Substitutions in a minibinder against a WGR domain-containing protein

The target is a WGR domain-containing protein from Acidithiobacillus.

Target sequence: MRNLAISSRAILNGAVRAAVLPPRSRPLSSVPKPVPKEEAAQQPVPKEKKARTDHRAIANSVSEKIISTRDPDTGWMTGLWEHTKKNRLYQVDLCQDLFGEWLLVDTWWRKNAAFGGRKKTYLGFALTQEQVREAFYAASLRRSRHKYQPIDWRTYR

Starting binder sequence: GAEEILRRFAERFREAGDRPEDIRRFQQWFVAELGGARPPSPEEQEALRQIRRQFDKAPRELKLAYLVLAAIILLNQ

Predicted complex (target, then binder):
């Protein structure tokens, strides 16, 4: 018996996680944000070296965990992250649409706001392991650098 | 065979109506039961993308026809 209880459309349509999801629009008057790399201007070696966060190692570990949760019936995968200080959630689903094309669906929202966002990226009809690894590595790396923590979507309330 | 699967496909879609949760349930069933063993050819991929464009803007009464066309392509391996 195949169980497809969780899909990207189910998640996006609010069956499980859409209590505060999202709007169809982004602020029209928003100014472009600066690139968040201003503190990298110089980094002299201090006399005592504080450990740096190895975002690449974290991203590898998190992406491997997400891939290990692959649905055996559909091949679909989900990553979920939380930024506790900003009260934001970020979700990435790898799934197929009704026409068989693979897509990556990014969804973000704040827990107690009516607005968020969604983006779809089509990946083609034949999905390679490299596409899967690159997608979740990139998603995990970006969330790690922006101080999101991964959470297990299967246990998230 | 393919004719029986398409008959079940049409019956299930008609029973589901066009509410988002029913379409999602249909999608999950379709992926699990009707997905092909091989990726579609480049010509089939373009056809599927065209069918999707028509499906997205089609009124409810015509959406099933586009899904049937897509299923024929996806089942024809």
């Amino acid at each position: 018996m195949r169980n497809l209880a969780i899909s990207s459309r189910a998640i996006l349509n609010g069956a499980v996680r859409a209590a505060v999801l999202p709007p169809r629009s982004r602020p029209l008057s928003s100014v472009p944000k600066p690139v968040p790399k201003e503190e990298a201007a110089q980094q002299p070696v201090p006399k005592e070296k504080k450990a740096r966060t190895d975002h690449r190692a974290i991203a590898n570990s998190v992406s491997e965990k997400i891939i290990s949760t692959r649905d055996p019936d559909t091949g679909w995968m989900t990553g979920l992250w939380e930024h506790t200080k900003k009260n934001r959630l970020y979700q990435v689903d790898l799934c197929q649409d009704l026409f068989g094309e693979w897509l990556l669906v990014d969804t973000w929202w704040r827990k107690n706001a009516a607005f968020g966002g969604r983006k779809k990226t089509y990946l083609g009809f034949a999905l390679t392991q490299e596409q899967v690894r690159e997608a979740f590595y990139a998603a995990s790396l970006r969330r790690s650098r922006h101080k999101y923590q991964p959470i297990d979507w299967r246990t998230y309330r | 065979g393919a004719e029986e699967i398409l008959r079940r496909f049409a019956e299930r879609f008609r029973e589901a109506g066009d509410r988002p949760e029913d379409i999602r349930r249909f999608q999950q069933w379709f992926v699990a039961e009707l997905g092909g063993a091989r990726p579609p050819s480049p010509e089939e991929q373009e056809a599927l993308r065209q069918i999707r464009r028509q499906f997205d803007k089609a009124p409810r009464e015509l959406k099933l026809a586009y899904l049937v066309l897509a299923a024929i392509i996806l089942l024809n391996q």

Every structure and every effect of a sequence change described here is computed, not measured.

Trial 1 puts asparagine in place of the binder's Gln28, which contacts target Leu4, and phenylalanine in place of Leu67, which lies against target Leu98 and Phe99. The predicted outcome is a loss against the baseline, the best design so far. The binder shifts, Asn28 grazes target Thr74, and Phe67 keeps only Leu98. Losing nonpolar contact with Phe99 may contribute.

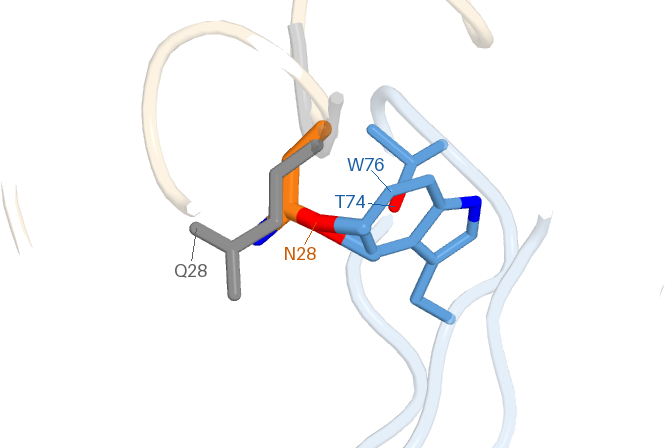
Asparagine in place of Gln28 near target Thr74 and Trp76, with the old side chain gray, the new one orange and target residues blue. Throughout, dashed lines are the polar contacts of just the one model drawn; the text counts only contacts that most of the models share.

Trial 2 puts arginine in place of Gln27, a second-helix residue resting on target Leu98. The variant is predicted to roughly match the baseline and is not kept. Arg27 only brushes target Gln96, Asp97 and Leu98, so its charge apparently finds no firm partner.

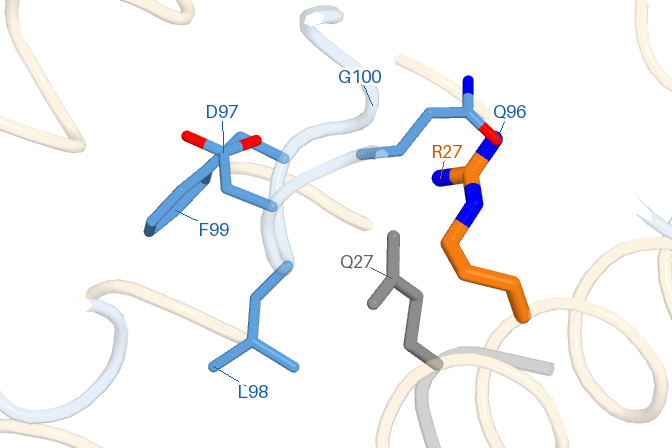
Arginine in place of Gln27, with target Gln96, Asp97 and Leu98.

Trial 3 puts leucine in place of Pro39, a loop residue against target Ala126, and histidine in place of Arg52, which forms salt bridges with target Asp97 and Glu101 and contacts Phe99 and Tyr122. Computed binding falls far below the baseline. No reliable placement emerges. Histidine, shorter and mostly uncharged, probably cannot sustain those bridges, though Leu39 may also matter.

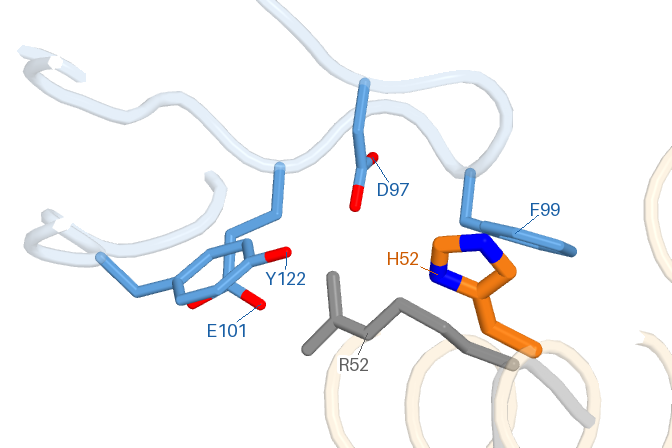
Histidine in place of Arg52 on the earlier pose, with target Asp97, Phe99, Glu101 and Tyr122.

Trial 4 puts tryptophan in place of Gln28, beside target Leu4, and phenylalanine in place of Arg49, which pairs with target Glu101 and lies against Phe125. When these are introduced, predicted binding declines. Trp28 spreads across target Ala10, Asn13, Arg17, Asp71, Thr74 and Trp76, while Phe49 has no lasting contact. The new surface seemingly fails to repay the lost salt bridge.

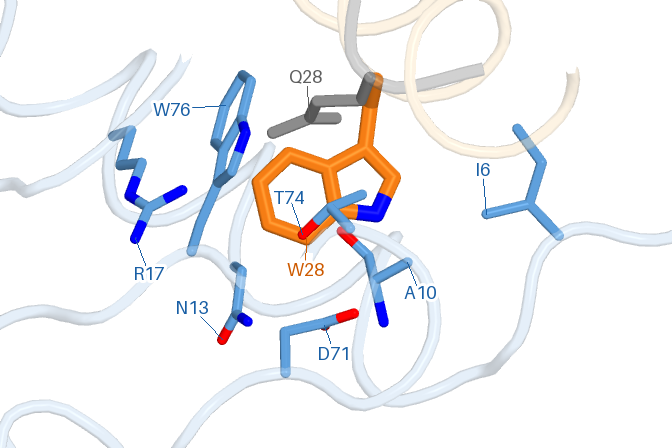
Tryptophan in place of Gln28, with target Ala10, Asn13, Arg17, Asp71, Thr74 and Trp76.

Trial 5 puts asparagine in place of Pro20, which has no stable target contact, and alanine in place of Arg49, the partner of target Glu101. The pair is a large predicted setback. The binder's position becomes uncertain. Alanine lacks arginine's charge and reach, making it the likelier cause.

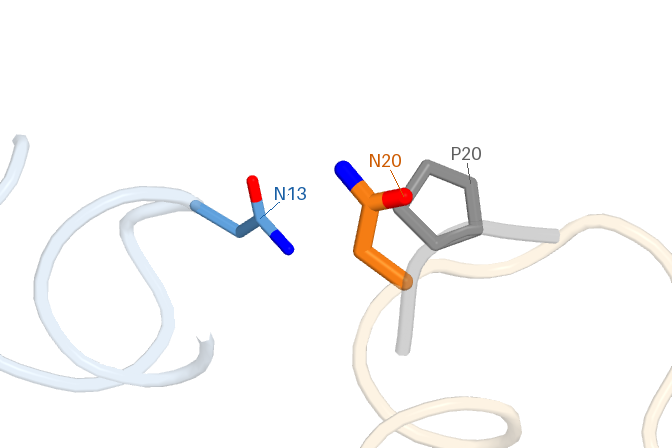
Asparagine in place of Pro20 on the earlier pose, with target Asn13.

Trial 6 puts methionine in place of Phe30, which skims target Leu98, and glutamine in place of Arg49, which contacts target Glu101 and Phe125. The modelled outcome is a large loss. The binder docks differently, with Met30 against target Leu12 and Leu98. Gln49 keeps Phe125 and hydrogen-bonds to Glu101, suggesting that a neutral bond cannot replace the charge pair, although Met30 may share responsibility.

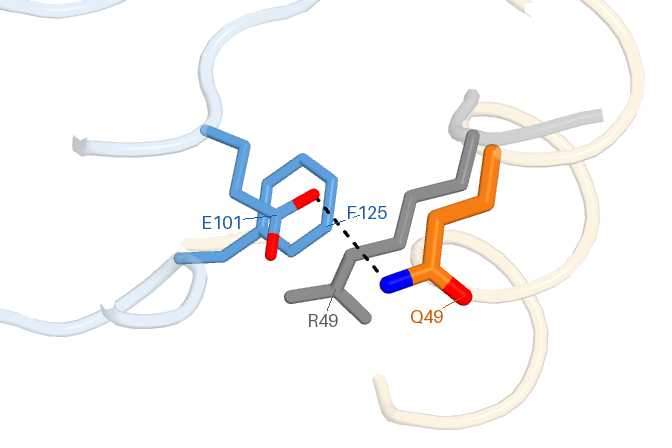
Glutamine in place of Arg49, with target Glu101 and Phe125.

Trial 7 puts leucine in place of Pro20, which makes no regular contact, and asparagine in place of the salt-bridging Arg49. The variant is predicted to underperform the baseline badly. No dependable arrangement is found. The repeated losses point to Arg49, though it is never changed alone.

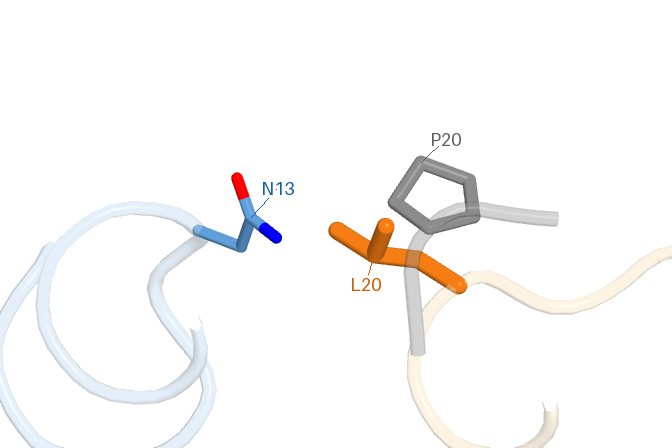
Leucine in place of Pro20 on the earlier pose, with target Asn13.

Trial 8 puts isoleucine in place of Leu74, a fourth-helix residue in slight contact with target Leu98 and Phe99. Computed binding is essentially flat, and the baseline stays. Ile74 just reaches Phe99, so this similar nonpolar side chain seems to add nothing.

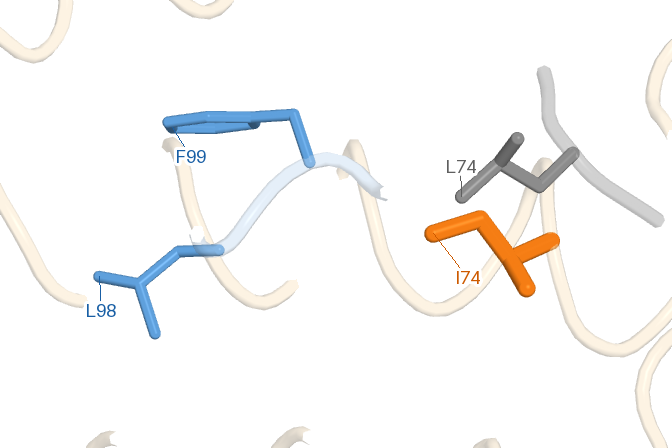
Isoleucine in place of Leu74, with target Leu98 and Phe99.

Trial 9 puts methionine in place of Gln28, next to target Leu4, and glutamate in place of Gln45, which rests on target Phe125. Predicted binding holds about steady, and neither is kept. Met28 moves onto target Trp76, and Glu45 retains Phe125. One contact appears simply to be traded for another.

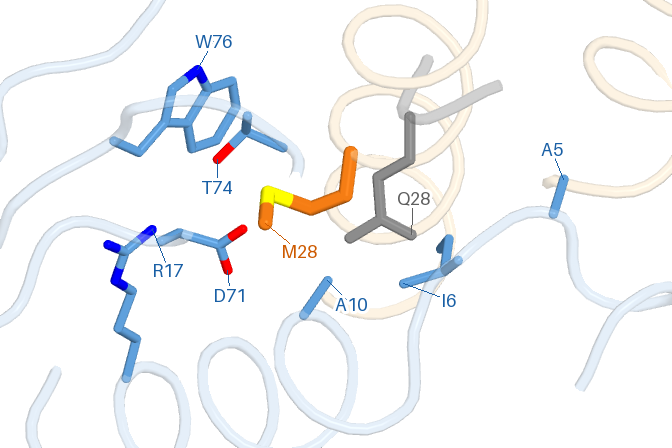
Methionine in place of Gln28, with target Thr74, Trp76 and their neighbors.

Trial 10 puts glutamate in place of Arg24, which grazes target Ser7, and arginine in place of Leu74, at the edge of target Leu98 and Phe99. The pair is a predicted improvement and enters the baseline. In a shifted pose, Glu24 brushes target Leu12, while Arg74 lies against Phe99 and Gly100. Arginine may reach where leucine and isoleucine fall short, but the charge reversal at 24 could also contribute.

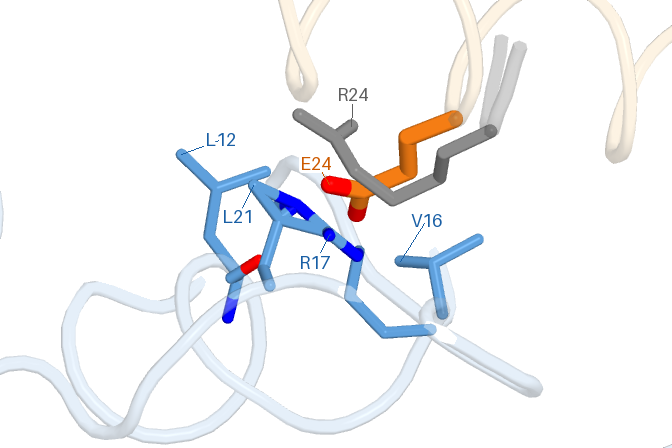
Glutamate in place of Arg24, with target Leu12, Val16, Arg17 and Leu21.

Trial 11 puts tyrosine in place of Pro20, still without a stable contact, and tryptophan in place of Phe55, which now rests on target Phe99. The computed outcome is a loss. Tyr20 gains no partner, while Trp55 meets both Leu98 and Phe99. These contacts do not explain the decline.

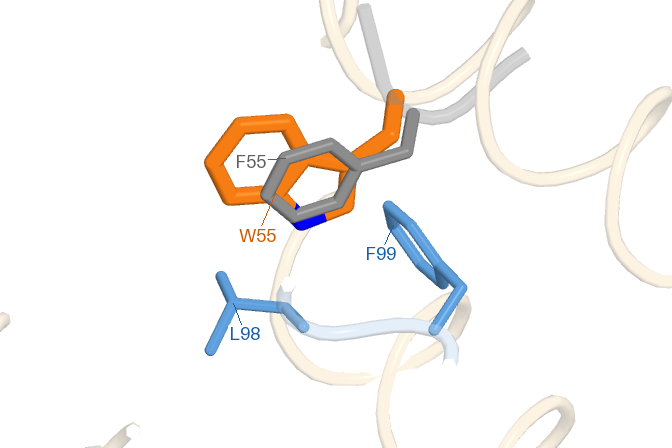
Tryptophan in place of Phe55, with target Leu98 and Phe99.

Trial 12 puts arginine in place of Gly35, a loop residue with no lasting target contact. The variant is expected to bind about as well as the baseline and is set aside. Arg35 skims target Asp73 without forming a salt bridge, probably too loosely to matter.

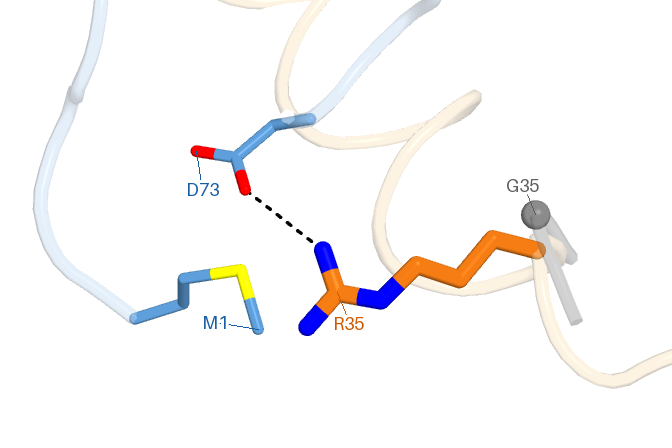
Arginine in place of Gly35, with target Met1 and Asp73.

Trial 13 puts histidine in place of Val31, which contacts target Thr74, and phenylalanine in place of Arg52, the partner of target Asp97 and Glu101. Computed binding drops sharply. The binder has no trustworthy placement. As in trial 3, a ring replaces the charge serving both acids, a plausible cause, though His31 is not tested separately.

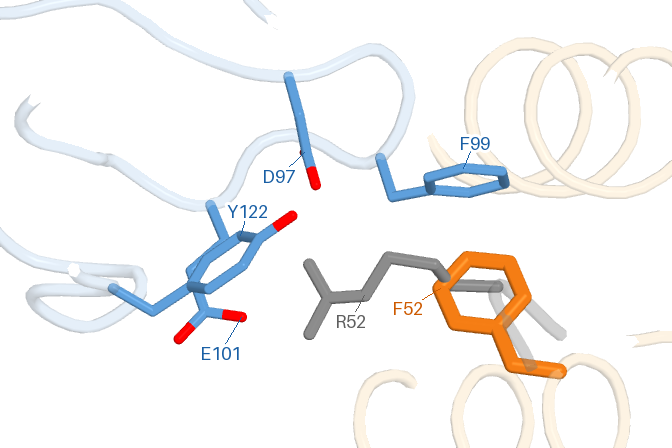
Phenylalanine in place of Arg52 on the earlier pose, with target Asp97, Phe99, Glu101 and Tyr122.

Trial 14 puts valine in place of Pro39, which now only brushes target Phe125. Predicted binding improves, and valine joins the baseline. Val39 settles against target Ala126. Freedom from proline's ring may help the loop fit; leucine could offer that too, but in trial 3 it came with the loss of Arg52.

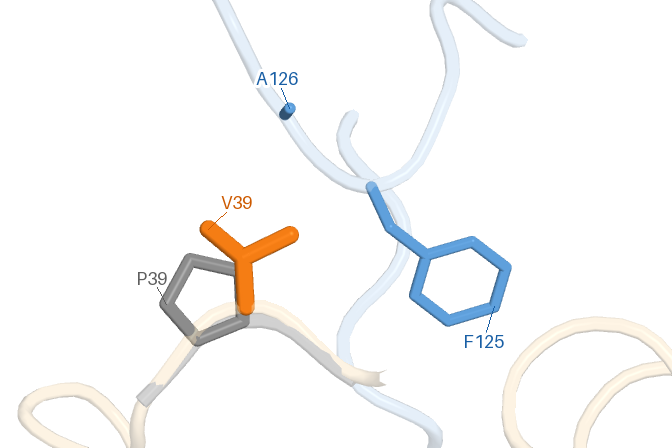
Valine in place of Pro39, with target Phe125 and Ala126.

Trial 15 puts arginine in place of Leu48, a third-helix residue against target Phe125. This substitution alone is a large predicted setback. Arg48 contacts Phe99 instead. The binder's Ala70 gains target Leu98, but Phe30 loses Leu98, Leu67 loses Phe99 and Arg74 loses Gly100. A long, charged side chain in this nonpolar patch probably displaces the surrounding interface.

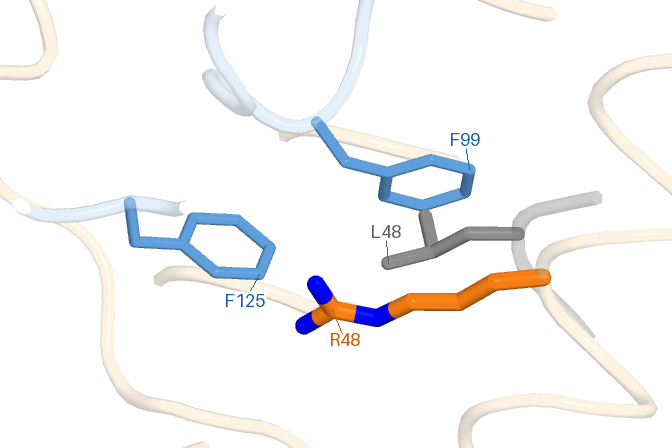
Arginine in place of Leu48, with target Phe99 and Phe125.

Trial 16 puts histidine in place of Phe30, now against target Leu98, and asparagine in place of Val31, which contacts target Thr74 and Gln96. The modelled outcome is an improvement, and both are kept. His30 hydrogen-bonds to the backbone of Leu98 and Asn31 to that of Gln96, while Arg74 loses target Gly100. Satisfying backbone polar groups, which the old side chains could not do, likely helps, but neither substitution can be credited alone.

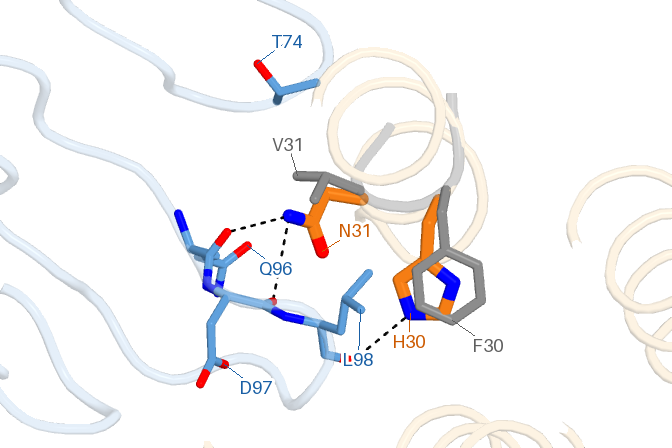
Histidine in place of Phe30 and asparagine in place of Val31, with target Thr74, Gln96, Asp97 and Leu98.

The best design carries Glu24, His30, Asn31, Val39 and Arg74. It is predicted to bind far better than the starting design, with a confidently modelled interface.

Final binder sequence: GAEEILRRFAERFREAGDRPEDIERFQQWHNAELGGARVPSPEEQEALRQIRRQFDKAPRELKLAYLVLAAIIRLNQ

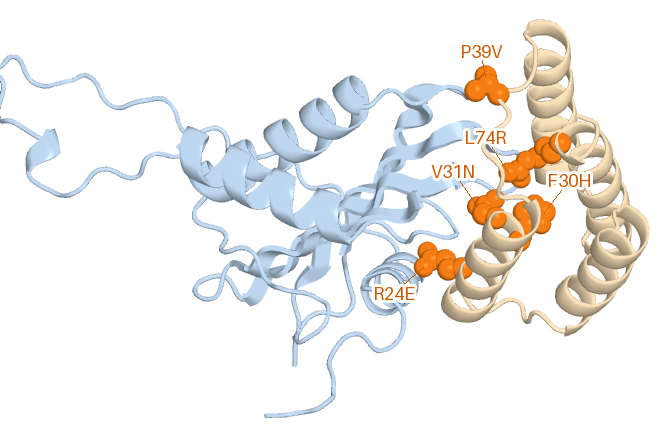
The final complex, with the target pale blue, the binder pale orange and side chains that differ from the start as orange spheres.

The predictions favor a binder that surrounds the target's Leu98 and Phe99 loop with nonpolar side chains, here Phe26, Ile51, Phe55, Leu67 and Ala70. Target Phe125 and Ala126 form another nonpolar patch, suited to the binder's Leu48, Pro40 and Val39. They also favor arginine at binder positions 49 and 52, facing target Glu101 and Asp97, and polar side chains that hydrogen-bond to the target's backbone: Gln27 and Asn31 to Gln96, and His30 and Arg74 to Leu98.

The changes to avoid are arginine at binder position 48 and, on the evidence of paired substitutions, any removal of Arg49 or Arg52. Extra bulk at 28, 55 or 67 brings no predicted gain in the combinations tried, nor does an added charge that only grazes the target.